# Mutants of an antibody Fv against a Paraglaciecola DUF3718 domain-containing protein

The target is a DUF3718 domain-containing protein from Paraglaciecola.

Target sequence: MKKIIIGSIITAGILLTGSAQAKYIDKNTEANLVKICEAIKSNSRIRLNLAIEDSGITAKAVSKGLVCNGYDPVTFAIINKAQNTAKFMARKGNVDYEALLAKL

Starting Fv, numbered sequentially along each chain: VH: QVQLVQSGAEVKKPGASVKVSCKGSGYTFDKDPIHWVRQAPGQRLEWIGEIIINVGLTKYNQKFKGRVTLTVDISASTAYMELSSLRSEDTAVYYCARGKFIPSLANYLDIWGQGTLVTVSS VL: DVVMTQSPLSLPVTPGEPASISCRSSQSLGVFVVGKNLNWYLQKPGQSPQLLIYGASYRASGVPDRFSGSGSGTDFTLKISRVEAEDVGVYYCMQGVQVPRTFGQGTKVEIK

Folding the sequences together gives this model.
């Protein structure tokens, strides 16, 4: 169930399979999440978009649920000085990136 | 030598505020987050929050949100934790600790201050 | 909040014998999460906590190799291969996955 929240949010995985069995996060999904965190760190929007697409997880679900080293994706990108991916993730999570930057 | 040195013990009345300082030395202060953790007598460690100094972001334990404020004076290499509306249950030793961050690998607290006893009593 | 549950809470040991401390999280620390954000701290009597293990299994600088950490998902273990008198104190696991960061109850290791 509890991993199902991610699976339910990522209905693309369920739609692709046509079943609720895609609710659990397995080790292949963990590897995909690692690729997403690495892509965020890389500051490459193209790499990040591909990693998210390859994962079968929606960008919105990633923005709301992914944790990279104990940080949300926008914070993780900012810490790694990855402005392009920070803006990308902020947009997907409906975070006002310009307001966040103004505080910096 | 890397160290965090905290301000001295405080005795407060209920309803007052306390501001604990944490001065870093021996390293580049603004490169690493500062975390705050407390320990009431005989109780487990309890995380209060962190300030990610280099980007100016704070994260708070919602239990304390509204009563705690984390700030930093980079020029003085000093972090501050202010806790308001004190109650007897806030009696604890308050620690600051340096956060270390290894992207895609680890996030941990490697250097701790000596602790500051805050006693709240009538 | 992620609840961290340690076992045992009290661990009397004879010097030279092994010790093992369990830490269990209320939710997986490796699902939808990147990085092994499970750390172990030792608080010796009257002292501040000190880092022993970070990232589930990496020893901090200056920590003897008799200390080792392992685990993933919800279950993590700290082992001391041969307990010495200087190892007494309270051991805490900590998760750094979610805000708020949370600690286990502590395991008090003492010489019997």
């Amino acid at each position: 169930m509890k991993k199902i929240i991610i699976g339910s949010i990522i209905t693309a995985g369920i739609l692709l399979t046509g079943s609720a069995q895609a609710k659990y996060i397995d080790k292949n999904t963990e590897a995909n999440l690692v690729k997403i965190c690495e892509a965020i760190k890389s500051n490459s929007r193209i790499r990040l978009n591909l990693a998210i697409e390859d994962s079968g997880i929606t960008a919105k679900a990633v923005s709301k649920g992914l944790v990279c080293n104990g940080y949300d994706p926008v914070t993780f990108a900012i810490i790694n000085k990855a402005q392009n991916t920070a803006k990308f993730m902020a947009r997907k999570g409906n975070v006002d990136y310009e307001a966040l930057l103004a505080k910096l | 030598q890397v160290q965090l040195v905290q301000s001295g013990a405080e005795v407060k009345k209920p309803g007052a505020s306390v501001k604990v300082s944490c001065k870093g030395s021996g390293y580049t202060f603004d490169k690493d987050p500062i975390h705050w953790v407390r320990q009431a007598p005989g109780q487990r460690l309890e995380w209060i929050g962190e300030i990610i100094i280099n980007v100016g972001l704070t994260k708070y334990n919602q239990k304390f949100k509204g009563r705690v404020t984390l700030t930093v004076d980079i020029s003085a290499s000093t972090a501050y934790m202010e806790l308001s509306s004190l109650r007897s249950e806030d009696t604890a030793v308050y620690y600051c600790a340096r956060g270390k961050f290894i992207p895609s690998l680890a996030n941990y607290l490697d250097i701790w201050g000596q602790g500051t006893l805050v006693t709240v009593s009538s | 909040d992620v609840v961290m549950t340690q076992s045992p809470l009290s661990l009397p040991v004879t010097p030279g014998e092994p010790a093992s401390i369990s830490c269990r999280s209320s939710q997986s620390l490796g699902v939808f999460v990147v990085g092994k954000n499970l750390n172990w701290y030792l608080q010796k009597p009257g002292q501040s906590p000190q880092l022993l293990i970070y990232g589930a299994s990496y020893r901090a600088s200056g920590v003897p190799d008799r200390f080792s950490g392992s685990g993933s998902g919800t279950d993590f273990t700290l082992k001391i291969s041969r307990v010495e008198a200087e190892d007494v104190g309270v051991y805490y696991c900590m998760q750094g996955v979610q805000v708020p960061r949370t600690f286990g109850q502590g395991t008090k290791v003492e010489i019997k």

All structures here are predictions, and the binding outcomes are computed from their interfaces rather than measured.

## VH A106G

VH A106G, within CDR-H3, is predicted to disfavor binding relative to the starting design, which remains the current lead. VH Ala106 only grazes target Asn69, yet the mutant cannot be placed reliably on the target. So light a contact hardly explains the loss, although glycine may make the loop too flexible in this setting.

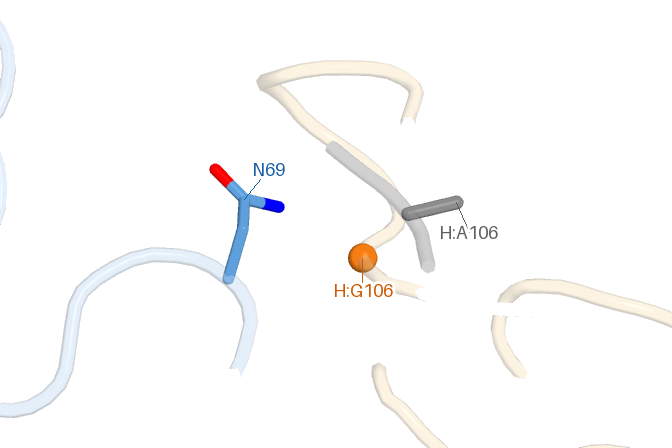
VH A106G laid onto the earlier pose near target Asn69, with the old side chain in gray, the new in orange and the target in blue. The close-ups each come from a single predicted structure, whose polar contacts are dashed; the description keeps to bonds found in a majority of the models.

## VH E50R and L57Q

The predicted outcome of VH E50R with L57Q is a loss of target engagement, and neither is kept. In the current lead's CDR-H2, Glu50 hydrogen-bonds to target Tyr71, and Leu57 rests against target Thr75 and Leu104. The mutant has no dependable binding mode. Either the charge reversal or the polar replacement of a hydrophobic contact could be responsible.

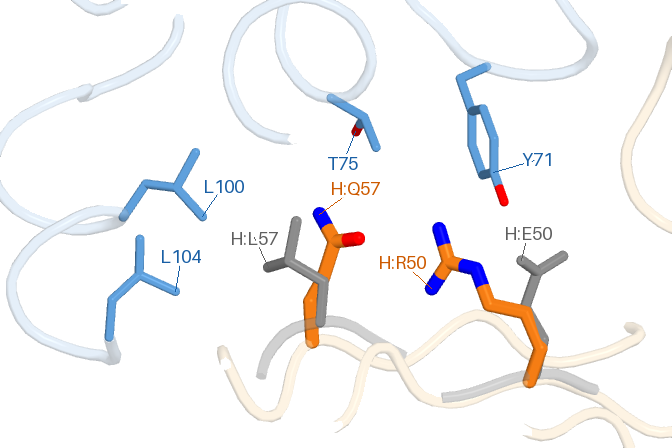
VH E50R and L57Q laid onto the earlier pose, with target Tyr71, Thr75, Leu100 and Leu104.

## VL G30N and V34L

Following VL G30N and V34L in CDR-L1, the Fv is expected to bind less tightly, so the current lead stands. VL Gly30 has no persistent contact, whereas VL Val34 fits against target Leu33, Val34 and Cys37 and pairs its backbone with those of target Val67 and Asn69. The mutant's placement is uncertain. Leucine may fit this site poorly, but its effect cannot be separated from that of the asparagine.

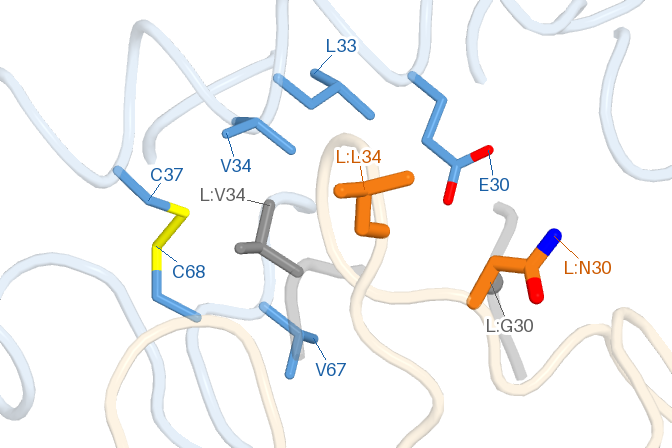
VL G30N and V34L laid onto the earlier pose, with target Glu30, Leu33, Val34, Cys37, Val67 and Cys68.

## VL G30T

When VL G30T is introduced, predicted affinity falls, and glycine is retained. No well-defined complex emerges, even though VL Gly30 has no lasting target contact to lose. Glycine permits backbone angles that are unfavorable for other residues, so it may help CDR-L1 take the shape its neighbors need.

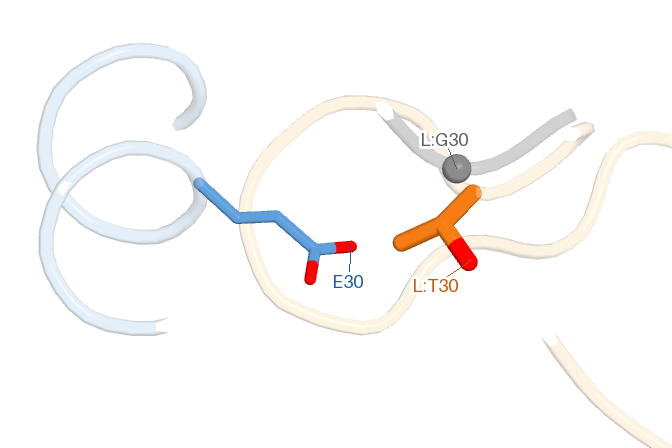
VL G30T laid onto the earlier pose, with target Glu30.

## VL V33S

VL V33S has a roughly neutral influence on predicted binding and is not adopted. VL Val33 lies against target Val67, while the smaller, polar serine only brushes target Leu33 and Val67. The pose shifts, separating VH Phe101 from target Phe76 and breaking the backbone hydrogen bond between VL Val34 and target Asn69, apparently at little net cost.

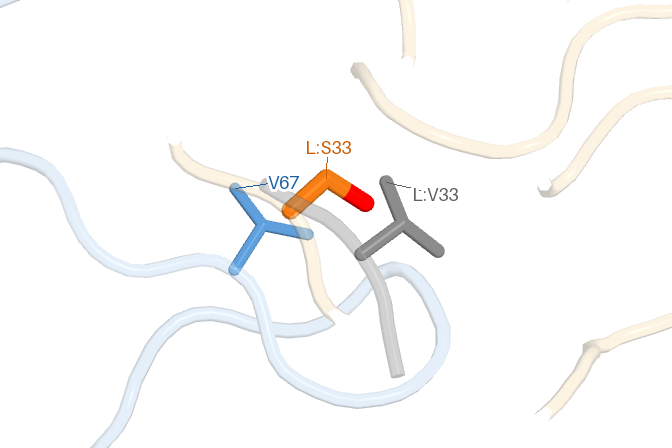
VL V33S with target Val67.

## VL R101Q

The computed outcome of VL R101Q, in CDR-L3, is weaker engagement, leaving the current lead in place. VL Arg101 donates a hydrogen bond to the backbone of target Gly70, and the mutant yields no trustworthy pose. Glutamine can also donate hydrogen bonds, so the reach or charge of arginine probably matters.

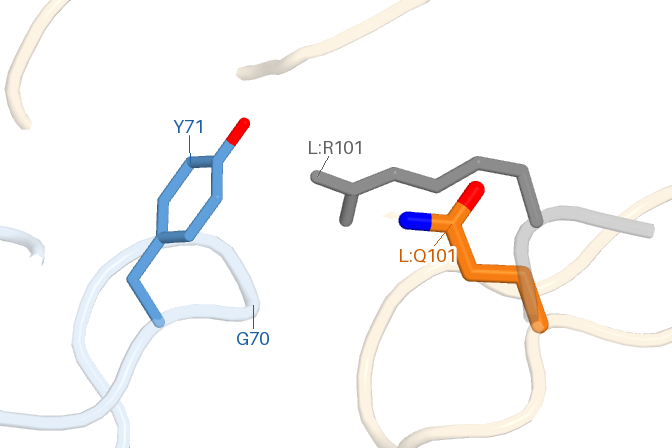
VL R101Q with target Gly70 and Tyr71.

## VL F32E

Following VL F32E, the Fv is predicted to bind less tightly, and the mutation is dropped. VL Phe32 nestles against target Ile6, Leu33 and Gly65, and its backbone pairs with that of target Val67. The mutant's position on the target is unresolved. A carboxylate is costly to strip of water and is probably a poor substitute for an aromatic ring on this nonpolar surface.

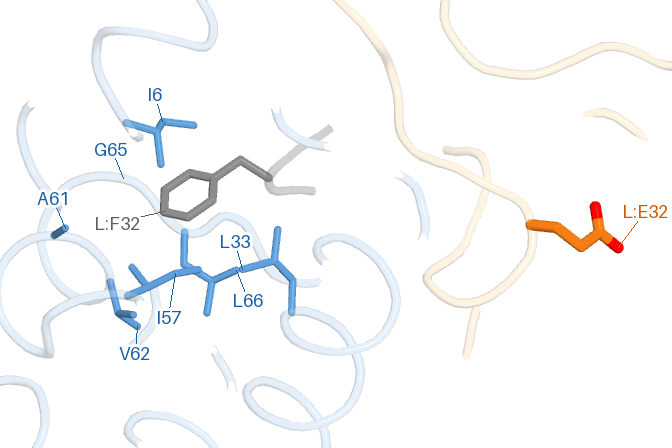
VL F32E laid onto the earlier pose, with target Ile6, Leu33, Ile57, Ala61, Val62, Gly65 and Leu66.

## VH P103N and N107Q

When VH P103N and N107Q enter CDR-H3, predicted affinity rises sharply, and this mutant becomes the current lead. VH Pro103 leans on target Lys41, whereas its replacement skims target Glu38 and Asn69. VH Gln107 preserves the asparagine's hydrogen bond to the target Asn69 backbone, adds packing against that residue, and exchanges packing against target Tyr71 for a hydrogen bond.

In the shifted pose, the backbone of VH Leu105 bonds to target Asn69 while that of VH Ile102 lets go, and VH Phe101 leaves target Phe76 and Ile79. The longer amide of glutamine may bridge the target loop better, but neither mutation can be credited alone.

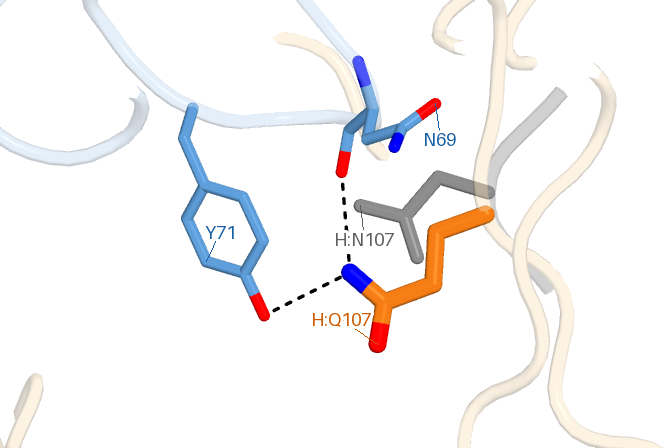
VH N107Q with target Asn69 and Tyr71, the old binder laid onto the new pose.

## VL G96M

VL G96M, within CDR-L3, favors modelled binding and is carried forward. VL Gly96 makes marginal contact with target Gly70, and methionine extends this, still lightly, to target Val67. The pose moves again, bringing VL Val34 against target Glu30. Since methionine itself touches so little, the benefit may come from this repositioning.

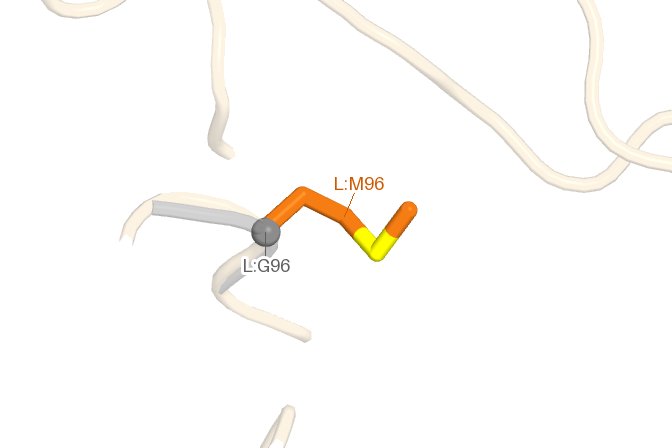
VL G96M, with the old binder laid onto the new pose.

## VL V33S with VL Met96 present

The predicted outcome of VL V33S in this background is an improvement, and it joins the current lead. VL Val33 no longer contacts the target consistently, and serine makes only a glancing contact with target Leu33. The same mutation is neutral in the starting design, where valine meets target Val67. Once that partner is gone, a small polar residue may suit the position better.

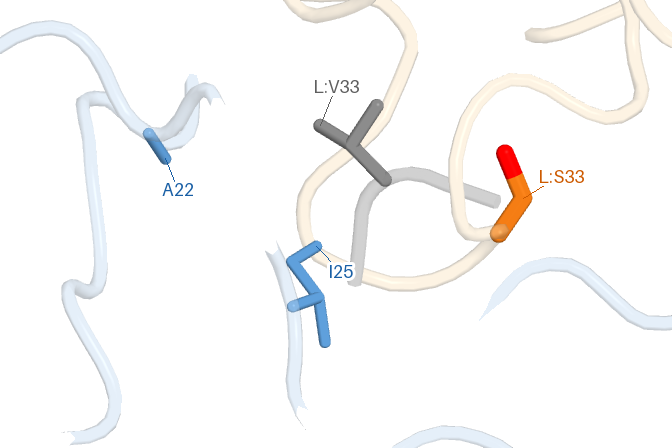
VL V33S with target Ala22 and Ile25.

## VH N103T and VL R101L

Following VH N103T and VL R101L, the Fv is expected to bind far less tightly, and both are discarded. VH Asn103 lightly touches target Val34, Glu38 and Asn69, of which threonine keeps only the last. Leucine at VL 101 cannot reproduce arginine's hydrogen bond to the target Gly70 backbone, and VH Val55 also loses target Ile79. The result for VL R101Q suggests that removing arginine contributes, though its share here is unknown.

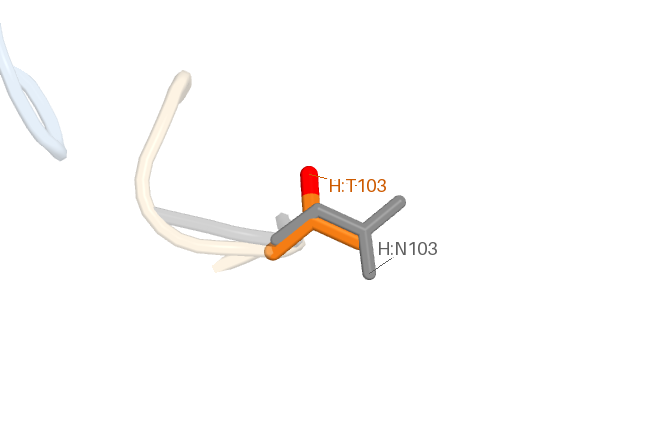
Close-up of VH N103T.

## VL Q98V

When VL Q98V is placed in CDR-L3, predicted affinity roughly holds, and the current lead is unchanged. Neither glutamine nor valine engages the target in a sustained way, which probably explains why the position tolerates both a polar and a nonpolar side chain.

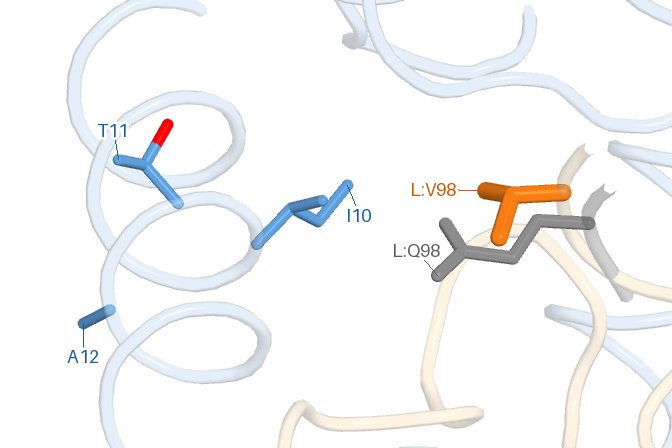
VL Q98V with target Ile10, Thr11 and Ala12.

## VH E50L

VH E50L, within CDR-H2, is predicted to disfavor binding and is not kept. VH Glu50 both lies against target Tyr71 and hydrogen-bonds to it, while leucine preserves only the packing. VH Ser104 and Leu105 lose backbone hydrogen bonds to target Asn69, although the latter gains backbone pairing with target Gly70. Nonpolar contact seems insufficient to replace a partner for the tyrosine hydroxyl.

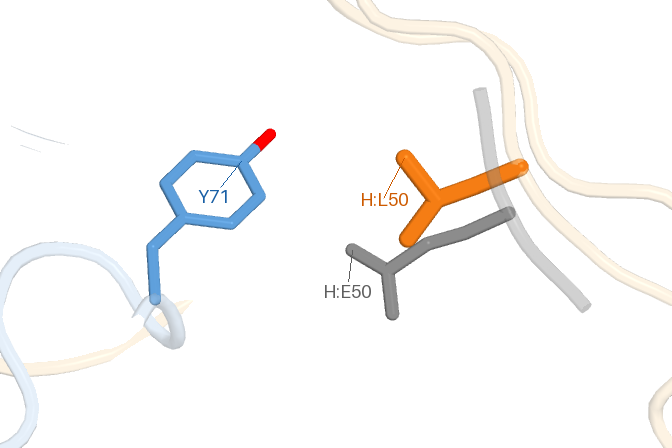
VH E50L with target Tyr71.

## VH E50W

The computed outcome of VH E50W is a large loss of engagement, so glutamate stays. Tryptophan contacts target Tyr71 and Thr75 but lacks the hydrogen bond to the tyrosine. VH Lys59 loses its salt bridge to target Asp72 and its hydrogen bond to target Thr75, and VH Asn54 releases the target Ile79 backbone. VH Leu105 again pairs with target Gly70. The bulky indole may disturb neighboring polar contacts, making it costlier than leucine.

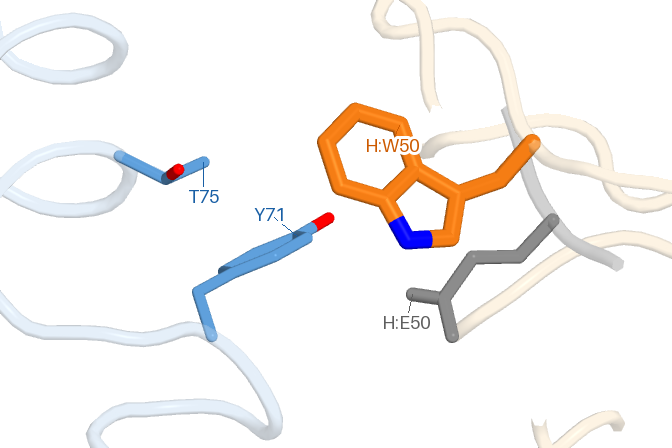
VH E50W with target Tyr71 and Thr75.

## VH I52F

Following VH I52F in CDR-H2, the Fv is predicted to bind about as tightly as the current lead, which is retained. VH Ile52 touches target Tyr71 and Ile79, and phenylalanine keeps only the latter. VH Val55 and Leu57 gain contact with target Lys81 and Ile78, respectively. These gains may offset the loss of links from VH Asn54 to target Ile79, VH Lys59 to target Asp72, and VL Phe32 to target Ala61.

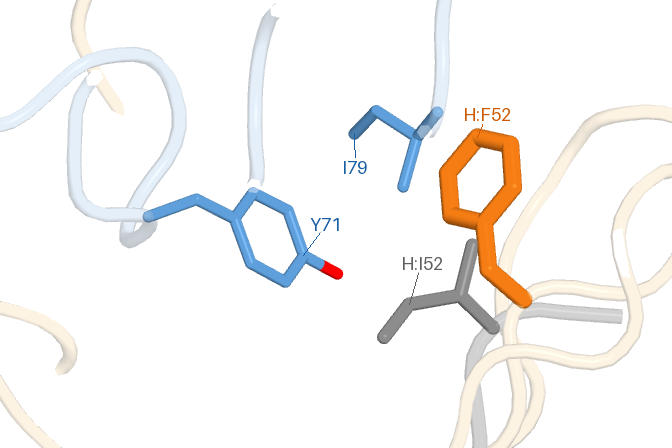
VH I52F with target Tyr71 and Ile79.

## VL V34W

When VL V34W is put into CDR-L1, modelled affinity falls, and valine is kept. VL Val34 sits against target Glu30, while tryptophan covers both target Thr29 and Glu30. The contacts do not explain the decline, though a large ring may be a poor match for this polar stretch of helix.

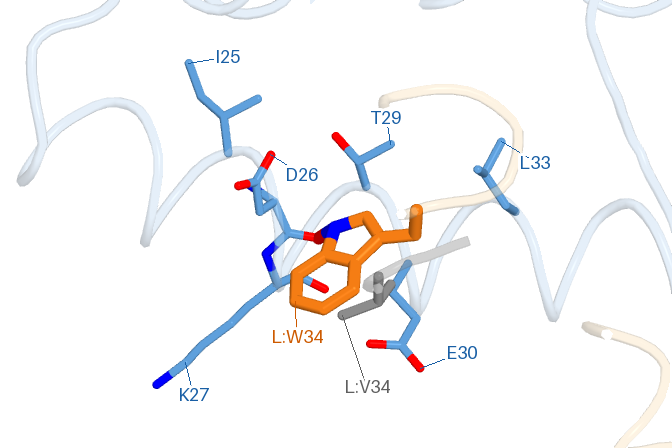
VL V34W with target Ile25, Asp26, Lys27, Thr29, Glu30 and Leu33.

## VH A106G with VH Gln107 present

VH A106G in this background favors predicted binding and enters the current lead. Alanine and glycine both sit at the fringe of target Asn69 and Gly70. Next door, VH Leu105 gains backbone pairing with target Gly70 and leaves target Glu30, while VH Ser104 gives up a backbone hydrogen bond to target Asn69. Glycine's freedom may let the remodelled CDR-H3 settle against the target, even though the same mutation is unfavorable in the starting design.

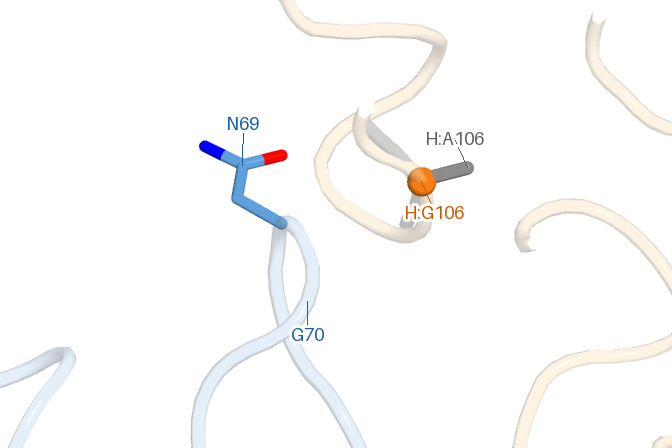
VH A106G with target Asn69 and Gly70.

## VH S104N and Q107T

The predicted outcome of VH S104N with Q107T is a large loss, and neither is adopted. Asparagine at VH 104 touches target Val34 and still bonds through its backbone to target Asn69, but lacks serine's hydrogen bond to target Glu38. Threonine at VH 107 merely rests on target Asn69, without glutamine's hydrogen bonds to that backbone and to target Tyr71.

As the pose shifts, VH Val55 moves from target Ile79 to Ile78, and VH Ile52 and Leu105 lose target Tyr71 and Leu33, respectively. VH Leu57 gains target Thr75, and the VH Gly106 backbone bonds to target Asn69. The missing side-chain hydrogen bonds plausibly outweigh these gains, but the two mutations are not tested separately.

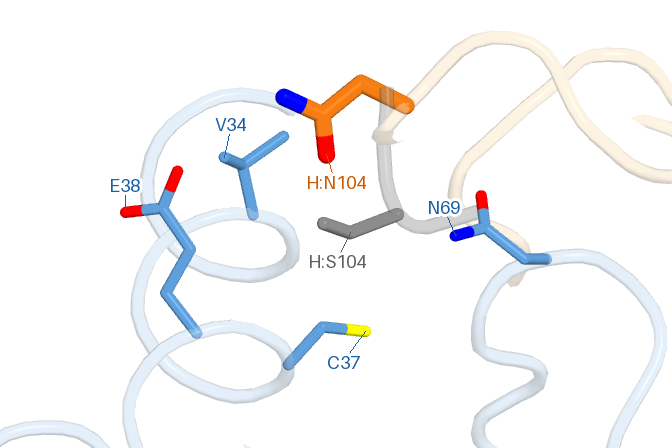
VH S104N with target Val34, Cys37, Glu38 and Asn69.

## The resulting Fv

The best design overall carries VH P103N, A106G and N107Q with VL V33S and G96M. Its predicted binding is far better than that of the starting design, and its interface is modelled with confidence.

Final sequence: VH: QVQLVQSGAEVKKPGASVKVSCKGSGYTFDKDPIHWVRQAPGQRLEWIGEIIINVGLTKYNQKFKGRVTLTVDISASTAYMELSSLRSEDTAVYYCARGKFINSLGQYLDIWGQGTLVTVSS VL: DVVMTQSPLSLPVTPGEPASISCRSSQSLGVFSVGKNLNWYLQKPGQSPQLLIYGASYRASGVPDRFSGSGSGTDFTLKISRVEAEDVGVYYCMQMVQVPRTFGQGTKVEIK

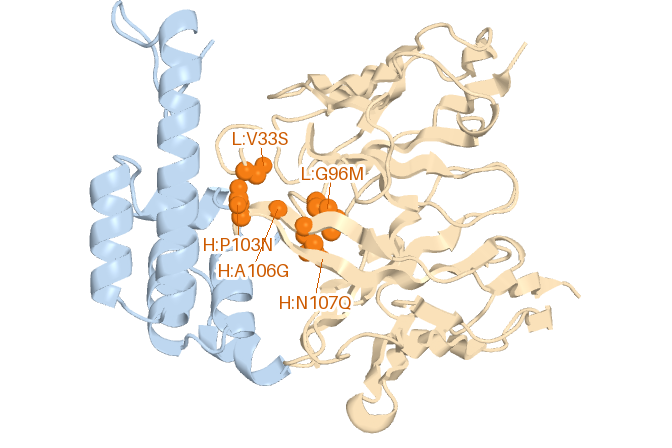
The whole final complex, with the target in pale blue, the binder in pale orange and side chains that differ from the start as orange spheres.

## What the predictions favor

The predictions favor a binder that surrounds the target loop from Asn69 to Asp72 with polar partners. VH Glu50 and Gln107 hydrogen-bond to target Tyr71, VH Gln107 and VL Arg101 reach the loop's backbone, and VH Lys59 pairs with target Asp72. The backbones of VH Ser104 and Leu105 bond to the same loop, apparently helped by glycine at VH 106. Beside it, VH Ser104 and VL Lys36 engage the acidic target residues Glu38 and Glu30, respectively.

Hydrophobic side chains flank this center. Aromatic VL Phe32 lies among target Ile6, Ile57, Ala61, Gly65 and Leu66, and VH Leu105 covers target Leu33 and Val34. VH Ile52 and Val55 meet target Ile79, with phenylalanine tolerated at VH 52. Methionine at VL 96 and serine at VL 33 are favored despite little direct contact.

The predictions argue against nonpolar or bulky residues at VH 50, a negative charge at VL 32, tryptophan at VL 34, and replacing VL Gly30, VL Arg101 or the VH Ser104 and Gln107 pair. Preferences at VH 106 and VL 33 depend on the surrounding sequence, so such lightly contacting positions merit another look whenever the pose changes.